A tryptophan in one of the target's loops offers a binder a broad aromatic face, with acidic residues and a histidine nearby and a short helix completing the site. The target is a Sphingomonadales protein annotated as a twin-arginine translocation pathway signal, possibly just one domain of it, and the binder is a nanobody. All structures and binding effects described here were computed, and none was tested by experiment.

Target sequence: MWRRDIAGIADFGVHSSVPRFHFANIEAGTVKSFLVAHGTGSDPEHDGWLNDFSNVPGSNATSRGAYVTYEWYKGKYGTSIRLGGLDDDNSNALPRYIVAHPAEYATKAHVEKWGRLGRSNGCFAMDPADFNEALWHLSGGRLLYADKLGIG

Starting nanobody: QVQLVESGGGLVQAGGSLRLSCTASGRGFRILSMAWFRQAPGKERDRVSAINLITGETWYHDSVKGRFTISRDNAKNTVYLQMNSLKPEDTAVYYCAAVARDLLNPSVVRQYWGQGTQVTVSS

The predicted pose of the binder on its target:
Amino acid sequence: MWRRDIAGIADFGVHSSVPRFHFANIEAGTVKSFLVAHGTGSDPEHDGWLNDFSNVPGSNATSRGAYVTYEWYKGKYGTSIRLGGLDDDNSNALPRYIVAHPAEYATKAHVEKWGRLGRSNGCFAMDPADFNEALWHLSGGRLLYADKLGIG
Amino acid sequence: QVQLVESGGGLVQAGGSLRLSCTASGRGFRILSMAWFRQAPGKERDRVSAINLITGETWYHDSVKGRFTISRDNAKNTVYLQMNSLKPEDTAVYYCAAVARDLLNPSVVRQYWGQGTQVTVSS
């Protein structure tokens, strides 16, 4: 159901060192997966496992739920995508300035050195090497879903 | 492919101790981190403790701090969870998780789960 309308799925039930931001190519029947960081407020002890989501302004936490992507813009991290929250759990995404952006702390090299990614202030920070491809998936009013999707 | 095997679960009286083991086996991998999770019936799987095998840093859930200790034996690819002063609310299936890099294809990092081991703490 969500695969047809969803550009990307971020599975924060998985450790930050594992590619956990999934983008489907429905026609090819394939999935491509990228690294994505979570917020400092979601992992205050910085062990790479997300503990809690939060929608609270100033929490620096990642928010769970569905997002809609807006336009590209040039931000301080380079080209970025503005995100709007579609659920009560992420309704503050726009006023919190939650975006998808590239970051050097979200790279494979960072994982090699530290065993986990760095953390954002709640944004979806990605490896710069992957981000141009992610932009194609996320451009122009697309859906992004974030949650813990782990299997028990 | 990495396989994780937990052992050391069982039935113990409140106040007792158990030591869980999780051994990673397979070919051509390096473990980056390992964690213990637990799941009681009808509840979500919660993280209990974790260890970053690159930095040596450890983490504990507040409900187990001071009672549980995570440790490692890198030569055996094994992580232990020493559980002391056990309480009935610690009753759950305990699962090991590990994050591993494929040494033959180093761009591949995956998370693996063990089968689980039952811990039952009687009052």

Residues are numbered sequentially along each chain, without an antibody numbering scheme. In the starting model, the binder's Ala35, Phe37, Arg47, Ala97, Val99 and Gln111 surrounded target Trp49. Its CDR2 loop reached target Trp114 on one side and Glu45 on the other. Each design was made from the current lead, the best sequence up to that point, and compared with it.

## Design 1: Leu53Phe

For Leu53Phe, predicted binding to the target was about steady. Neither side chain at this CDR2 position made lasting contact with the target, so the added ring apparently had nothing to engage. The starting nanobody remained the lead.

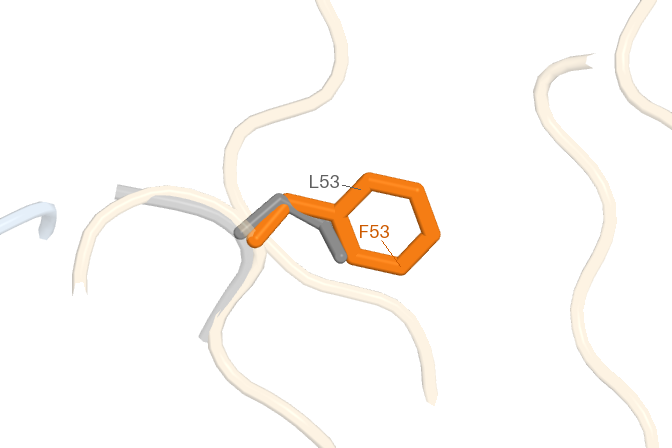
Leu53Phe, with no target residue near enough to draw; close-ups show the old side chain in gray, the new one in orange and target residues in blue. Each close-up shows one of several predicted models, with close polar atoms joined by dashes; the text goes by what most predictions agree on, which may be fewer bonds.

## Design 2: Leu32Ile and Gln111Phe

Leu32Ile with Gln111Phe was expected to lower affinity sharply. Leu32 in CDR1 had only grazed target Ser17 and Val111. The binder's Gln111, in CDR3, had rested against target Val14 and Trp49 and hydrogen-bonded to the His15 backbone. Phenylalanine cannot make that bond, but the variant gave no reliable model of the complex, and the two changes could not be separated. Both were dropped.

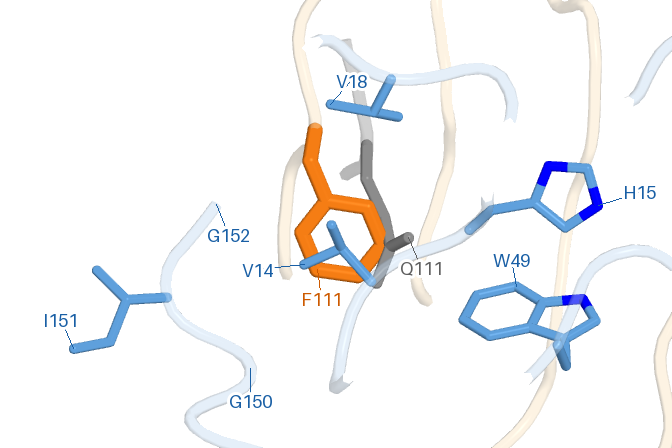
Gln111Phe beside target Val14, His15, Val18 and Trp49.

## Design 3: Gln111Met

Gln111Met yielded a binder predicted to grip the target far less firmly than the current lead. Methionine kept the packing against target Val14 and Trp49 but lost the hydrogen bond to the His15 backbone, and the binder's Val99 slipped off Trp49. Since the two side chains are similar in size, the glutamine's polar amide was probably what mattered. Gln111 stayed.

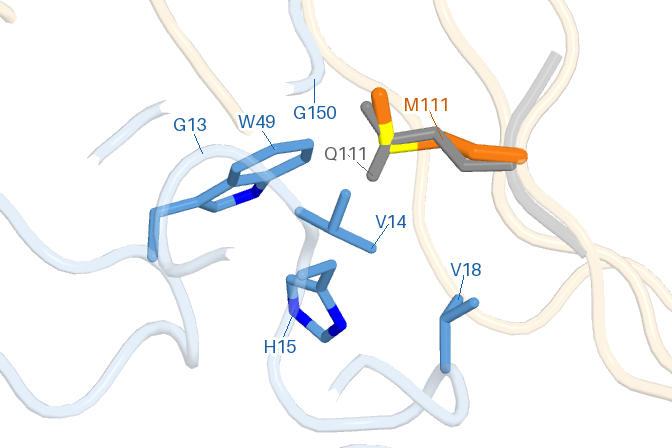
Gln111Met with target Val14, His15, Val18 and Trp49.

## Design 4: Trp59Asn and Ala97Tyr

For Trp59Asn with Ala97Tyr, computed binding was much weaker. Trp59 in CDR2 had lain against target Glu45 and Asp47, hydrogen-bonding to the former, while Ala97 in CDR3 had touched target Trp49. No dependable pose emerged for the variant. Removing a broad ring or crowding Trp49 could each have been responsible, and neither change was kept.

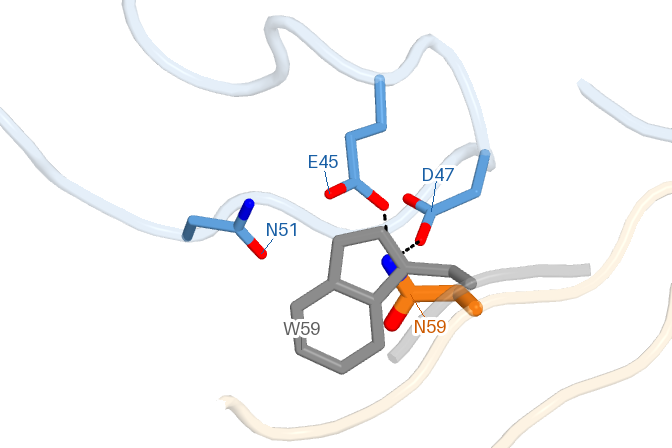
Trp59Asn near target Glu45, Asp47 and Asn51.

## Design 5: Val99Leu

Val99Leu was expected to reduce affinity greatly. Valine at this CDR3 position had nestled among target His15, Val18 and Trp49, whereas the leucine variant could not be placed with confidence. Both residues are hydrophobic, which suggests a problem of shape, with the longer leucine fitting poorly in a snug space. Val99 was retained.

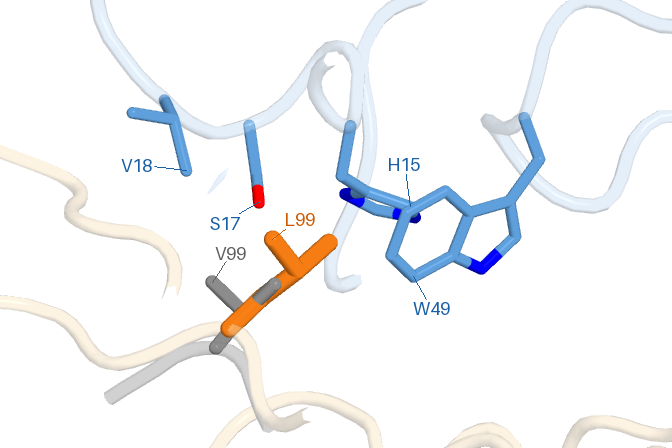
Val99Leu laid onto the earlier design's pose, with target His15, Ser17, Val18 and Trp49.

## Design 6: Leu32Tyr

Leu32Tyr gave a binder modelled to hold the target more firmly than the current lead. Where leucine had only brushed the surface, tyrosine lay against target Val111 and Gly115 and hydrogen-bonded to Glu112. A flat ring tipped with a hydroxyl seems well matched to this helix end, where nonpolar surface adjoins a carboxylate.

Elsewhere, the binder's Ser33 met target His15, its Arg47 bonded to the Leu50 backbone and its Trp59 reached Asn51, while its Val99 lost touch with Val18. This design became the lead.

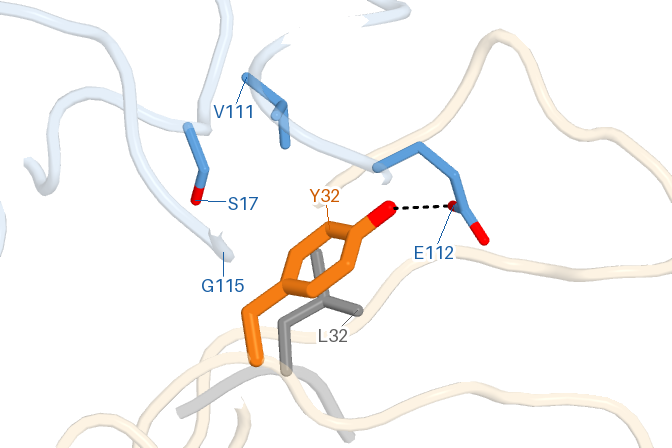
Leu32Tyr among target Ser17, Val111, Glu112 and Gly115.

## Design 7: Arg101Tyr

For Arg101Tyr, predicted binding fell steeply. Arg101 in CDR3 had formed a salt bridge with target Glu112, and tyrosine found no stable contact in its place. The rigid ring probably could not bring its hydroxyl to the carboxylate. A new contact between the binder's Ser107 and target Lys108 did not compensate, and the change was discarded.

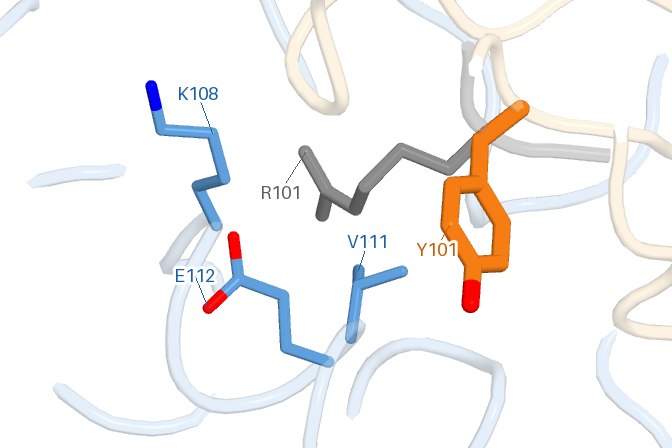
Arg101Tyr with target Lys108, Val111 and Glu112.

## Design 8: Ser33Val and Val108Ile

Ser33Val with Val108Ile was expected to raise affinity. In CDR1, valine kept serine's contact with target His15 and also reached Trp49, adding nonpolar surface beside the indole. Position 108 in CDR3 had no persistent target contact with either residue. Val33 is thus the likelier contributor, although neither change was tried alone.

The binder's Trp59 and Lys65 regained their hydrogen bond and salt bridge to target Glu45, while contacts with target Leu50, Asn51 and Ser17 were lost. Both changes were carried forward in the new lead.

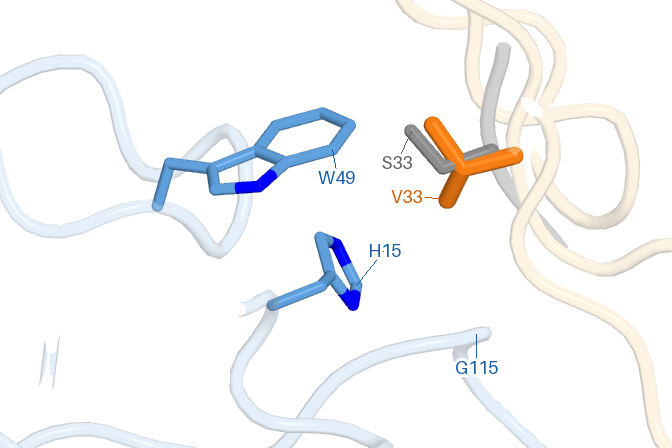
Ser33Val beside target His15, Trp49 and Gly115.

## Design 9: Tyr32Ser and Ile54Tyr

Tyr32Ser with Ile54Tyr produced a much looser predicted grip than that of the current lead. Serine only skimmed target Ser17 and Gly115, giving up tyrosine's hold on Val111 and Glu112. In CDR2, Tyr54 kept isoleucine's contacts with target Trp114 and Gly115 and added Glu112.

The binder also lost its Arg30 salt bridge to target Glu112 and its Gln111 hydrogen bond to Trp49, though its Val99 regained Val18. Losing Tyr32 is a plausible cause, but Tyr54 may have contributed. Neither change was adopted.

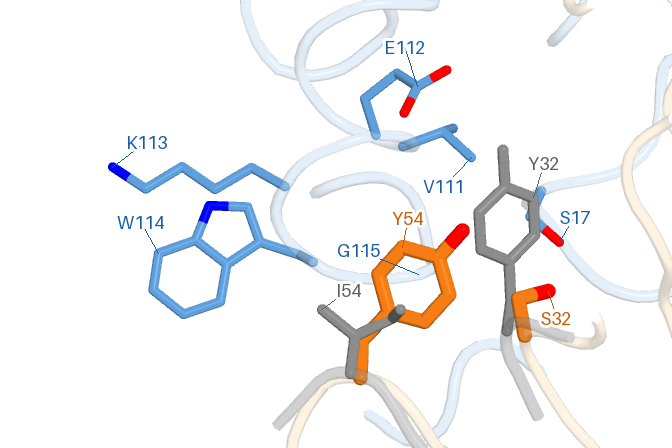
Tyr32Ser and Ile54Tyr with target Val111, Glu112, Trp114 and Gly115.

## Design 10: Val33Phe and Val109Trp

For Val33Phe with Val109Trp, modelled binding was far lower. Val33 had sat against target His15 and Trp49, and Val109 in CDR3 against target Val18. With large aromatics at both positions, no trustworthy complex was obtained. Crowding at either is a reasonable guess, and both valines stayed.

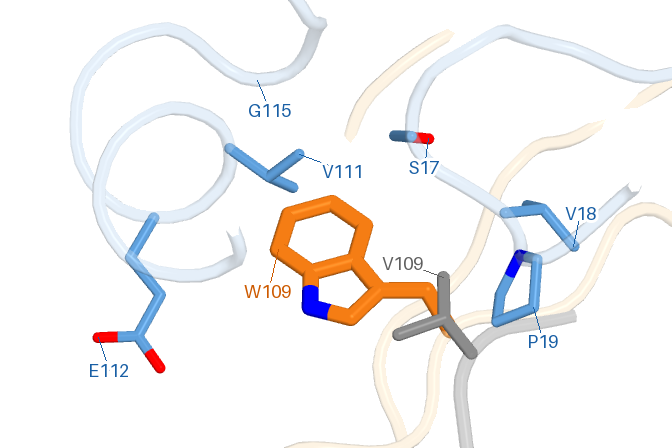
Val109Trp with target residues including Ser17, Val18 and Pro19.

## Design 11: Arg101Gln

Arg101Gln was expected to leave affinity roughly intact. Glutamine replaced arginine's packing and salt bridge at target Glu112 with a hydrogen bond. The binder's Arg30 and Tyr32 lost their polar links to that glutamate, while its Val109 gained contact with target Ser17. A flexible hydrogen-bond donor apparently sufficed here even without a charge. The lead kept Arg101.

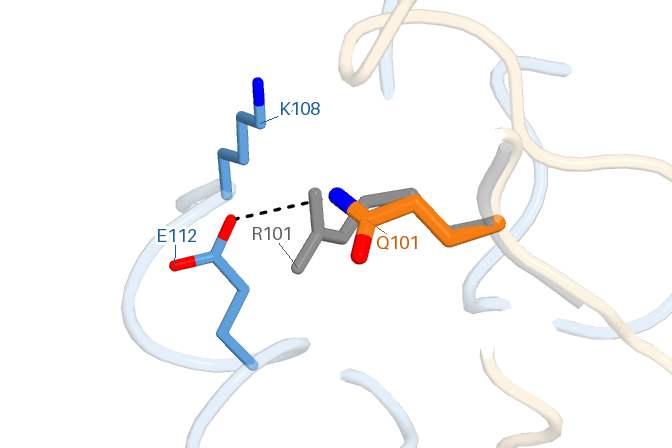
Arg101Gln near target Lys108 and Glu112.

## Design 12: Ser107Asp

Ser107Asp yielded a binder predicted to grip about as firmly as the current lead. Serine at this CDR3 position had no regular target contact, whereas aspartate formed a salt bridge with target Lys108. Ion pairs at an interface's edge often gain little over their interactions with water, which may explain the outcome. The change was not kept.

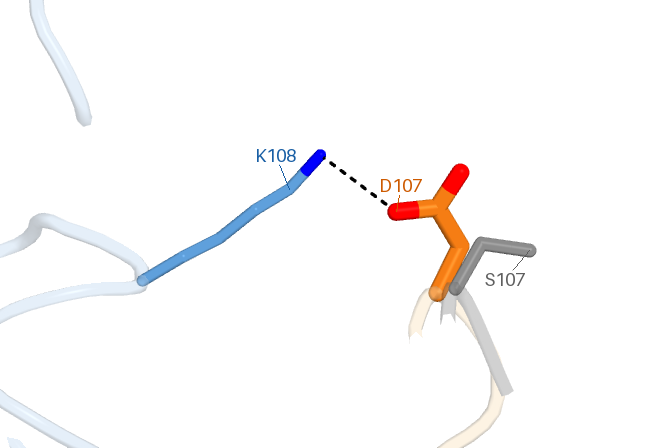
Ser107Asp and target Lys108.

## Design 13: Arg101Gln and Ser107Asp

For Arg101Gln with Ser107Asp, computed binding held about level. Gln101 again hydrogen-bonded to target Glu112 in place of the salt bridge, and Asp107 again paired with target Lys108. The binder's Arg30 and Tyr32 once more lost their polar links to Glu112. Combining these individually neutral changes revealed no added benefit, and the lead stood.

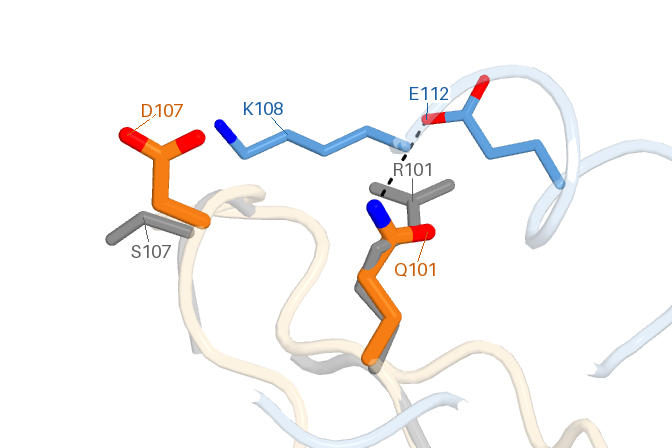
Arg101Gln and Ser107Asp with target Lys108 and Glu112.

## Design 14: Arg101Leu

Arg101Leu was expected to cut affinity severely. Arginine had both leaned on target Glu112 and paired with its charge, and the leucine variant had no convincing bound pose. Taken with the tyrosine and glutamine results, this suggests that position 101 needs a polar group that actually reaches the glutamate. Leucine has none and was rejected.

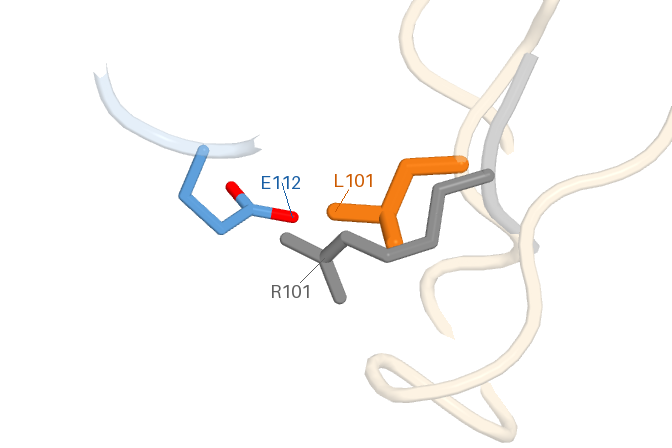
Arg101Leu laid onto the earlier design's pose, beside target Glu112.

## Design 15: Asn52Gln

Asn52Gln gave a far weaker predicted hold than that of the current lead. Asn52 in CDR2 had hydrogen-bonded to the backbone of target Trp114, and the variant could not be modelled reliably on the target. Glutamine carries the same amide one carbon farther out, so this bond may depend on exact reach. Asn52 stayed.

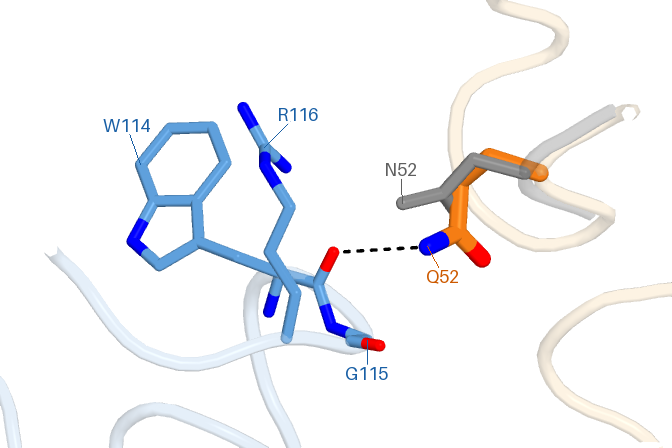
Asn52Gln near target Trp114, Gly115 and Arg116.

## Design 16: Tyr32Arg

For Tyr32Arg, predicted binding was lower. Arginine kept contact with target Val111 and formed a salt bridge with Glu112, but lost tyrosine's packing against Glu112 and Gly115. The binder's Arg30 lost its own bridge to Glu112, so the new ion pair may simply have displaced an existing one.

The binder's Val99 also traded target Trp49 for Val18, its Ala50 met Trp49, and its Asp62 came close to the like-charged Glu45. Tyr32 was retained.

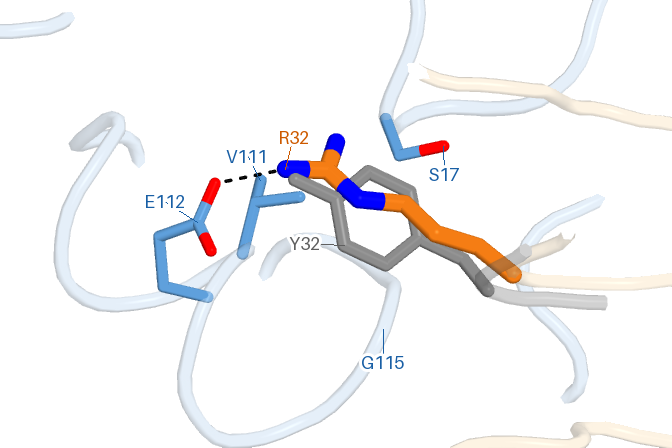
Tyr32Arg among target Ser17, Val111, Glu112 and Gly115.

## What the predictions favor

The best overall was design 8, carrying Leu32Tyr, Ser33Val and Val108Ile. Its interface was modelled with confidence, and its predicted binding was far better than that of the starting nanobody.

Final nanobody: QVQLVESGGGLVQAGGSLRLSCTASGRGFRIYVMAWFRQAPGKERDRVSAINLITGETWYHDSVKGRFTISRDNAKNTVYLQMNSLKPEDTAVYYCAAVARDLLNPSIVRQYWGQGTQVTVSS

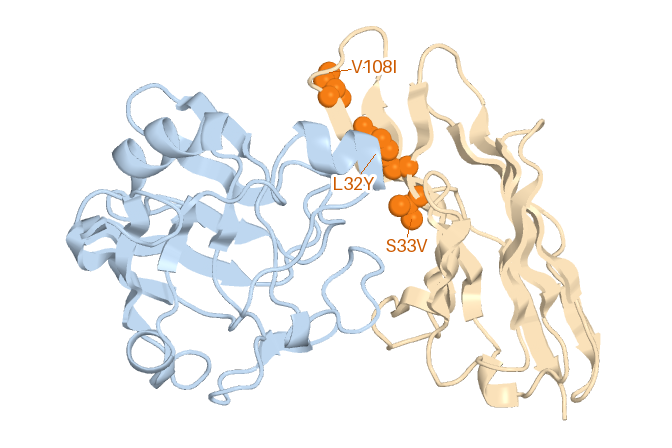
The final complex, with the target in pale blue, the binder in pale orange and side chains that differ from the start as orange spheres.

Around target Trp49 and His15, the predictions favored compact nonpolar side chains at binder positions 33, 35 and 99, supported by Phe37. They also favored glutamine at binder position 111, which hydrogen-bonded to Trp49 and the His15 backbone.

At the target's helix, they favored tyrosine at binder position 32 and a flexible polar donor, arginine or glutamine, at 101, both engaging Glu112. Asparagine at binder position 52 suited the Trp114 backbone, with Ile54 and Thr55 packed alongside.

The final model also paired the binder's Arg30 with target Glu112, its Arg47 with Asp47, its Glu57 with Arg116, and its Trp59 and Lys65 with Glu45, though none of these binder residues was changed alone.

The predictions argued against lengthening binder residues 52 or 99, removing the amide at 111, or placing leucine or tyrosine at 101. Bulky aromatics near target Trp49 also fared badly, though only in paired changes. New salt bridges from binder positions 32 and 107 brought no predicted gain, so close fit and well-placed hydrogen bonds appear to count for more here than added charge.